Designing a minibinder against an archaeal 2Fe-2S ferredoxin

The binder covers a face of this ferredoxin made of beta strands and the loops around them, with a helix at one edge. The target is an archaeal member of a family of iron-sulfur proteins known for carrying electrons.

Target sequence: MAGDGTTVTDPKGRPQPGYERHVFICGHERPPDAARPCCAGRDSLAVLKQMKATAREAGLTGVRVQKSGCLDFCENGISCVVYPEGVWYRIADPERDVPEIIERHLRHGEVVERCLMKF

Starting binder, 94 residues: QFNFFEDDFDDDDEMSAYDYLDTFIVKKHYEYLRKGDHKKSLEVLKEMLDDFKNGRVYSFSSFLKEKFSDDEIRSALRYAKEWLERMIDYWERQ

The two are predicted to dock like this:
């Protein structure tokens, strides 16, 4: 251990924080009577699990997929942000959209224009 | 090649202090990236890093202290600083 000082520790126990790409999928829930829809109500947590599994099956080693809080765009479908590029996607059809984002953006660094969130 | 994603299959619905900081960073960075102001988006990342290093408190800090222990917040801030350093390095190379 390089033990000259405090080692930064991820709560998941990884040796250091940081991946080549971070994917944030909105898992925000609102009260059932809220006027604005939420991503959890659109089953975003299932999409989160799908994306984690699909990235693993694709052999990606430098990608983190994680839940985020509210990203303020739940009205546009399930919100997905890919860092470091800061690209925002709307996932409207996970069976089509997740594999395309993984292969084009997460593996090859190509923005998937058809999935871009429109503001 | 072994299952380094297995620890990431945590489906806990509760947001950690790390999750709140990640969301804050993304939303703050997004304000400038959405406007197409890429220079300012890099500058805001550097401002956040400097603030975190110097203990400067954002308005959400009172909220974090209500929900999390000091140790949890300290760990999350350390993680956020290292992550910000990696993001700044990336954006400077673009």
């Amino acid at each position: 251990m390089a033990g000259d000082g405090t080692t930064v520790t991820d709560p998941k126990g990884r040796p250091q924080p940081g991946y080549e790409r971070h994917v944030f999928i909105c898992g925000h829930e609102r009260p059932p009577d809220a006027a604005r829809p939420c991503c959890a109500g659109r089953d975003s947590l299932a999409v989160l699990k799908q994306m984690k599994a699909t990235a693993r099956e694709a052999g990606l080693t430098g990608v983190r997929v994680q839940k985020s809080g509210c990203l303020d765009f739940c009205e546009n479908g399930i919100s997905c942000v890919v860092y470091p590029e800061g690209v925002w996607y709307r996932i409207a059809d996970p069976e089509r959209d997740v594999p395309e984002i993984i292969e084009r953006h997460l593996r090859h660094g190509e923005v998937v224009e058809r999935c871009l969130m429109k503001f | 090649q072994f299952n380094f994603f297995e620890d990431d299959f945590d489906d806990d619905d509760e947001m950690s202090a790390y999750d709140y900081l990640d969301t804050f960073i993304v939303k703050k960075h997004y304000e400038y990236l959405r406007k197409g102001d890429h220079k300012k988006s890099l500058e805001v990342l550097k401002e956040m890093l400097d603030d975190f290093k110097n203990g400067r408190v954002y308005s959400f800090s009172s909220f974090l202290k209500e929900k999390f222990s000091d140790d949890e917040i300290r760990s999350a801030l350390r993680y956020a600083k290292e992550w910000l350093e990696r993001m700044i390095d990336y954006w400077e190379r673009q």

All structures and binding outcomes here are a model's estimates, and none has been measured.

At the start, the binder's second and fifth helices lie across target F24, Y83 and P84, while an acidic loop runs past target K67. Each trial is compared with the parent sequence, the best design up to that point. Substitutions always refer to the binder and are carried forward only where stated.

1. Problem: Is predicted binding lost with D10->E, D19->E and Y20->E? Solution: No, it is gained, and this variant becomes the parent sequence. In the second helix, D19 only grazes target Q66 and K67, whereas the longer E19 lies against K67 and forms a salt bridge with it. Loop position 10 trades a faint touch on target K52 for one on K67, and position 20 has no lasting contact either way. The salt bridge is a plausible cause, but the binder also shifts, and no substitution is tested alone.

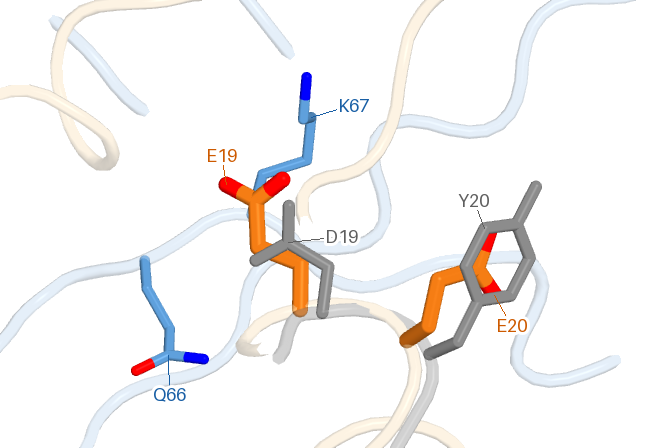
D19->E and Y20->E are shown with target Q66 and K67, with old side chains in gray, new ones in orange and target residues in blue. In every panel, a dashed line is a polar contact in that particular model; the text counts only contacts that most of the models share.

2. Problem: Is the variant with F5->E, F9->Q and E19->Y a stronger or weaker predicted binder than the parent sequence? Solution: Far weaker. The model cannot place it reliably on the target. In the parent, F5 in the first helix rests on target R14, loop residue F9 brushes target K52, and E19 pairs with target K67. Two aromatic rings and a salt bridge go together, so the cost cannot be assigned to any one.

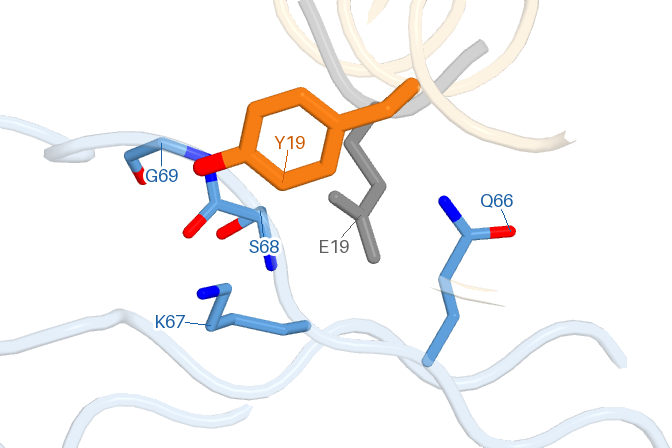
E19->Y is shown with target Q66, K67, S68 and G69.

3. Problem: Does the Y90->L variant retain less predicted affinity than the parent sequence? Solution: Yes, it retains less. In the fifth helix, Y90 covers target P84 and E85, but leucine reaches only P84. The binder moves, and D22 loses its hydrogen bond to target Q66. The broad tyrosine ring probably spans this loop better than a shorter, branched side chain.

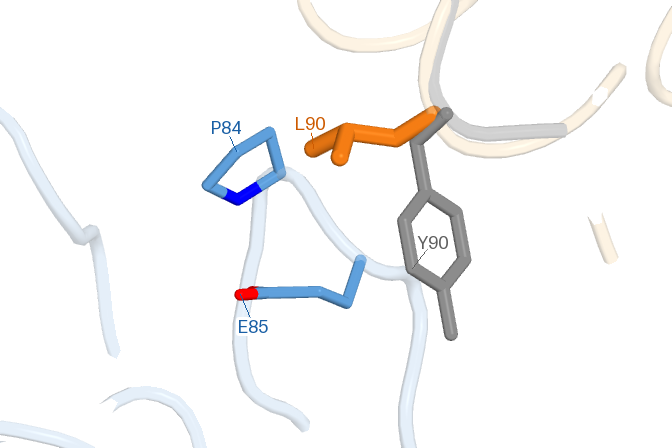
Y90->L is shown with target P84 and E85, with the old binder laid onto the new pose.

4. Problem: True or false: relative to the parent sequence, E19->Y with D22->I is predicted to favor binding. Solution: False; binding is essentially unaffected. Binder Y19 still leans on target K67, without the salt bridge. Nearby in the second helix, I22 keeps the aspartate's contact with target F24 but cannot hydrogen-bond to target Q66. Nonpolar packing may offset these losses; at least in this combination, the salt bridge is dispensable.

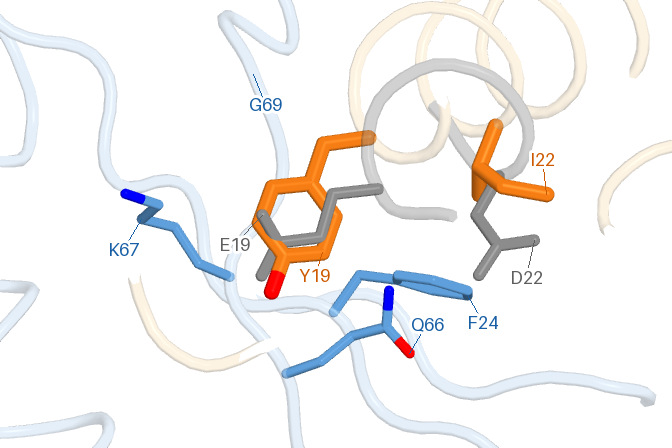
E19->Y and D22->I are shown with target F24, Q66, K67 and G69.

5. Problem: Is predicted binding lost with D8->E? Solution: No, it is preserved. In the first helix, D8 makes a backbone hydrogen bond with target K52, while E8 has no persistent contact. Binder E6 takes over a similar bond to K52, which suggests that this acidic stretch has interchangeable ways of meeting the lysine.

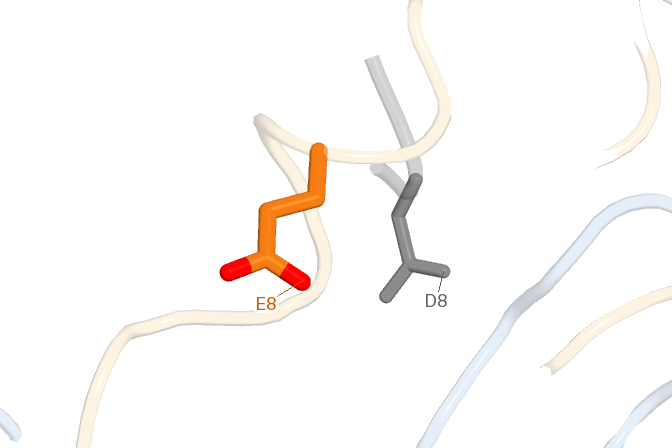
Position 8 is shown for D8->E, with the old binder laid onto the new pose and no target residue near enough to draw.

6. Problem: Is the H29->R variant a stronger or weaker predicted binder than the parent sequence? Solution: Much weaker, with no dependable binding position. H29, in the second helix, both stacks against target Y83 and hydrogen-bonds to it. A compact ring can do both at once, and the long, flexible, charged arginine probably cannot reproduce that fit.

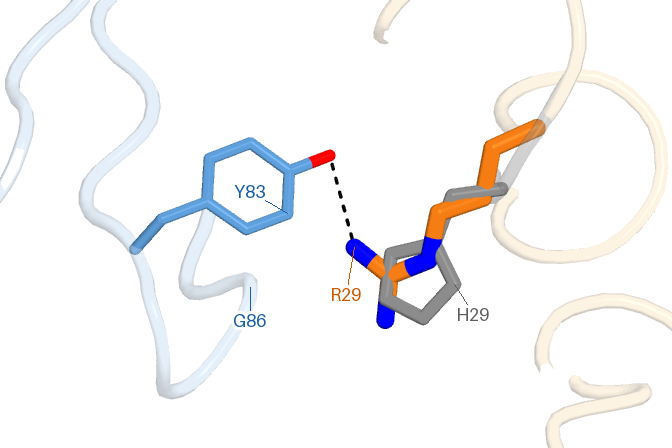
H29->R is shown with target Y83 and G86.

7. Problem: Does the variant with S75->A, R78->K and Y90->H retain less predicted affinity than the parent sequence? Solution: Yes, it retains less. All three lie in the fifth helix, where positions 75 and 78 stay clear of the target before and after. Like leucine earlier, H90 keeps target P84 but loses E85. This points toward the smaller ring as the cause, though it is not isolated.

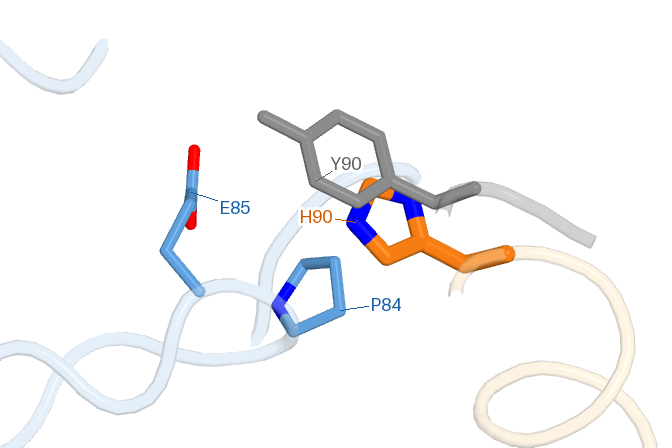
Y90->H is shown with target P84 and E85.

8. Problem: True or false: relative to the parent sequence, E10->Q, D12->Q and E82->R are together predicted to favor binding. Solution: False; they disfavor it. In the loop, position 10 loses its slight contact with target K67, while Q12 keeps the backbone hydrogen bond to it. In the fifth helix, R82 adds target G18 to the existing P17 contact. The binder shifts and E19 loses its salt bridge. Removing negative charge near target lysines may contribute, although the substitutions cannot be separated.

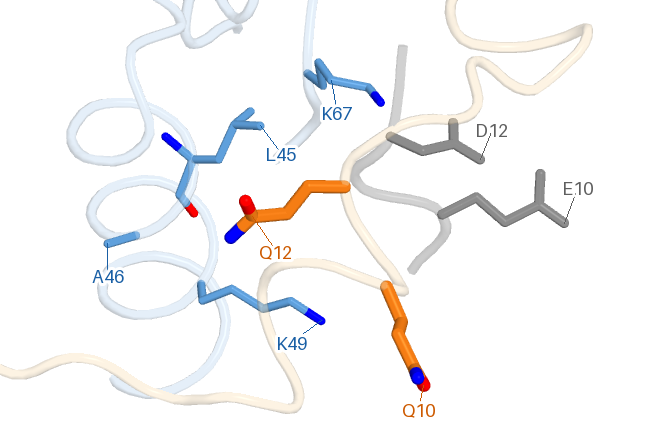
D12->Q and E10->Q are shown with target L45, A46, K49 and K67.

9. Problem: Is predicted binding lost with D13->K? Solution: No, it is preserved. Loop residue D13 sits near the like charge of target E29, and lysine turns that encounter into a salt bridge. Binder E10 also pairs with target K52. These contacts look favorable yet bring no clear gain, perhaps because exposed ion pairs compete with water.

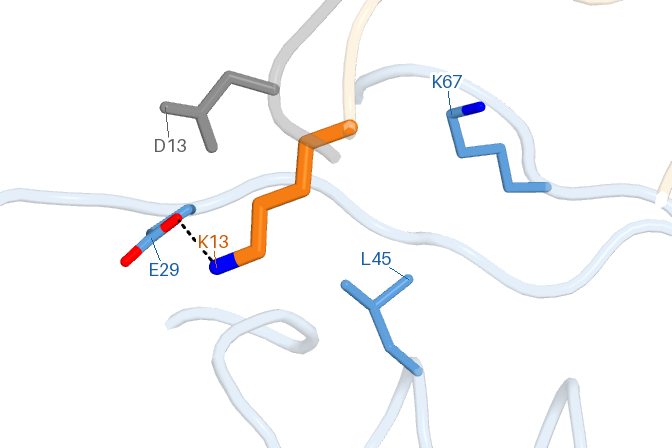
D13->K is shown with target E29, L45 and K67.

10. Problem: Is the variant with D7->H and K27->R a stronger or weaker predicted binder than the parent sequence? Solution: Far weaker; the model finds no trustworthy arrangement for the complex. D7, in the first helix, has no regular target contact, whereas K27, in the second, forms a salt bridge with target D72. Arginine keeps the charge, but its bulkier tip may fit this loop poorly. An effect of H7 cannot be excluded.

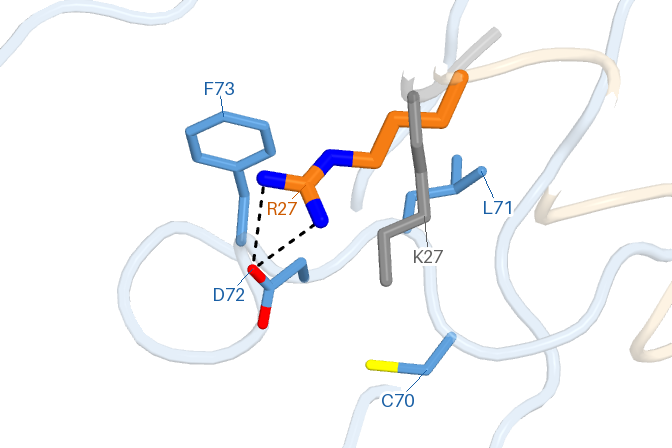
K27->R is shown with target C70, L71, D72 and F73.

11. Problem: Does the F9->I variant retain less predicted affinity than the parent sequence? Solution: No, it retains about the same. F9 only skims target K52, while I9 settles against target K49 as binder D11 loses its contact there. This looks like an even exchange at a loop position that accepts either nonpolar side chain.

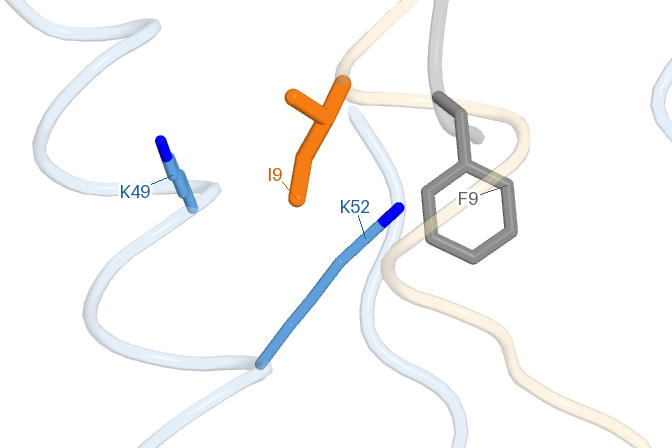
F9->I is shown with target K49 and K52.

12. Problem: True or false: relative to the parent sequence, N3->S with F5->W is predicted to favor binding. Solution: False; the pair disfavors it and leaves the binder's placement uncertain. N3, in the opening loop, has no stable target contact, and F5 lies against target R14. The larger tryptophan may not fit there. Both trials that replace F5 fare poorly, but neither changes it alone.

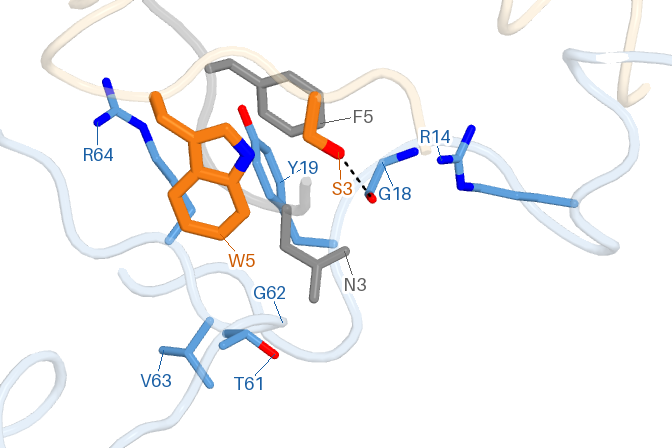
F5->W and N3->S are shown with target residues including R14, Y19 and R64.

13. Problem: Is predicted binding lost with D7->Q, T23->H and E82->W? Solution: Yes, binding declines. Q7 gains a hydrogen bond to the backbone of target V63. In the second helix, H23 keeps threonine's bond to the backbone of target G69 and also touches S68, while W82 spreads from target P17 onto G18 and Y19. The binder moves, however, and M15 parts from target G69 and E19 from target K67. The bulkier residues may win their contacts by displacing others.

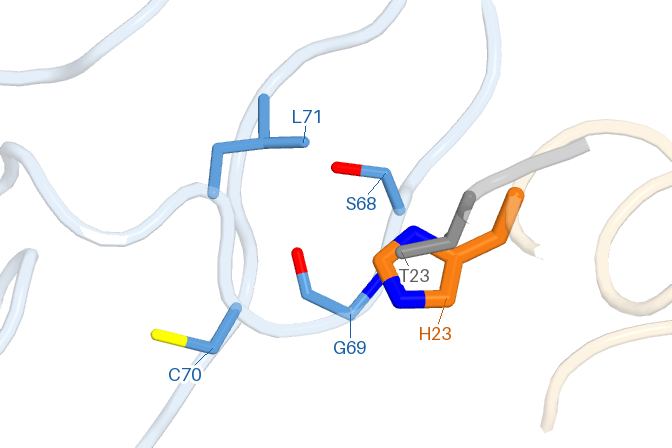
T23->H is shown with target S68, G69, C70 and L71.

14. Problem: Is the variant with D13->L and M87->L a stronger or weaker predicted binder than the parent sequence? Solution: Much stronger, and it becomes the parent sequence. L13 removes the like charge beside target E29 and lightly touches target E29, L45 and K67. In the fifth helix, L87 meets target Y83 and P84 just as methionine does. Since lysine at 13 brings no gain, charge relief alone is an unlikely explanation. Nonpolar surface at 13 or a less flexible residue at 87 may help, but the contacts do not account for so large a change.

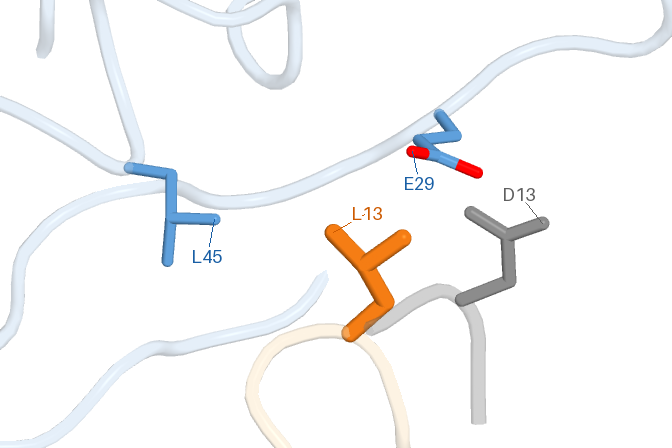
D13->L is shown with target E29 and L45.

15. Problem: Does the variant with F4->Y and T23->L retain less predicted affinity than the parent sequence? Solution: Yes, far less. Position 4 moves from the fringes of target Y19 and R64 onto P15. L23 touches target S68 and G69 but cannot make threonine's hydrogen bond. As the binder shifts, D22 loses its bond to target Q66 and K27 its salt bridge to target D72. Both trials that enlarge position 23 lose ground, hinting at limited room, though each carries other changes.

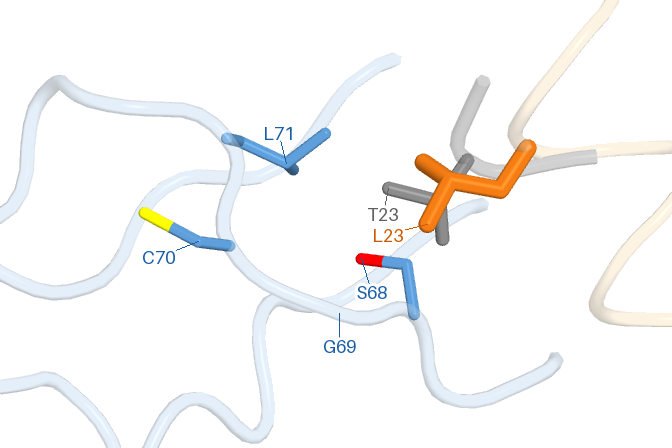
T23->L is shown with target S68, G69, C70 and L71.

16. Problem: True or false: relative to the parent sequence, E19->F is predicted to favor binding. Solution: False; it strongly disfavors binding, and no convincing complex emerges. Phenylalanine cannot make glutamate's salt bridge with target K67. That may not be the whole reason, since tyrosine is tolerated here alongside I22 in an earlier parent. The tyrosine hydroxyl or the surrounding sequence could make the difference.

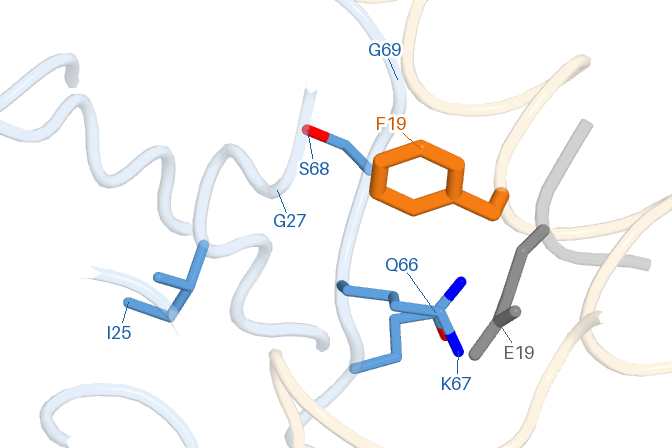
E19->F is shown with target residues including Q66, K67, S68 and G69, with the variant laid onto the earlier design's pose.

17. Problem: Is predicted binding lost with Y30->F? Solution: No, it is gained, and the substitution is kept. In the second helix, either ring nestles among target F73, W88 and F119. The binder shifts, but these partners stay the same, so the contacts alone do not explain the gain. This aromatic cluster may prefer a ring with no hydroxyl to bury.

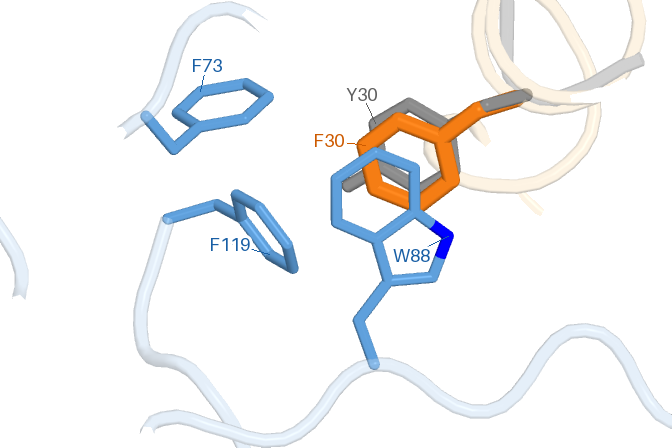
Y30->F is shown with target F73, W88 and F119.

The best design overall carries D10->E, D13->L, D19->E, Y20->E, Y30->F and M87->L. It is predicted to bind far better than the starting binder, with a confidently modelled interface.

Final sequence: QFNFFEDDFEDDLEMSAYEELDTFIVKKHFEYLRKGDHKKSLEVLKEMLDDFKNGRVYSFSSFLKEKFSDDEIRSALRYAKEWLERLIDYWERQ

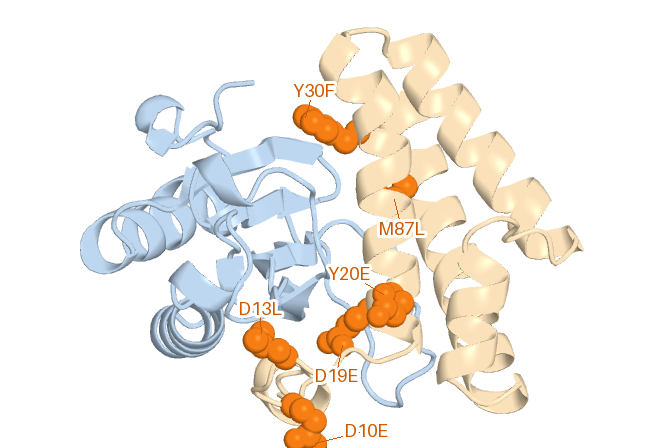
The whole final complex is shown with the target in pale blue, the binder in pale orange and the side chains that differ from the start as orange spheres.

The predictions favor a binder that covers the target's aromatic face with closely fitted side chains. Single substitutions give the clearest support for phenylalanine at 30 among target F73, W88 and F119, histidine at 29 against target Y83, and tyrosine at 90 across target P84 and E85. Binder V26 and W83 complete the cover over target F24 and Y83. Leucines at 13 and 87 are favored as a pair.

Around that core, the predictions favor glutamate at 19 for target K67, the small, polar threonine at 23 for the backbone of target G69, and lysine at 27 for target D72, although the last two are never varied alone. Positions 8 and 9 tolerate similar side chains. The changes to avoid are arginine at 29, phenylalanine at 19 and smaller residues at 90, and, less certainly, added bulk at 23 or 27, replacement of F5 and broad removal of negative charge.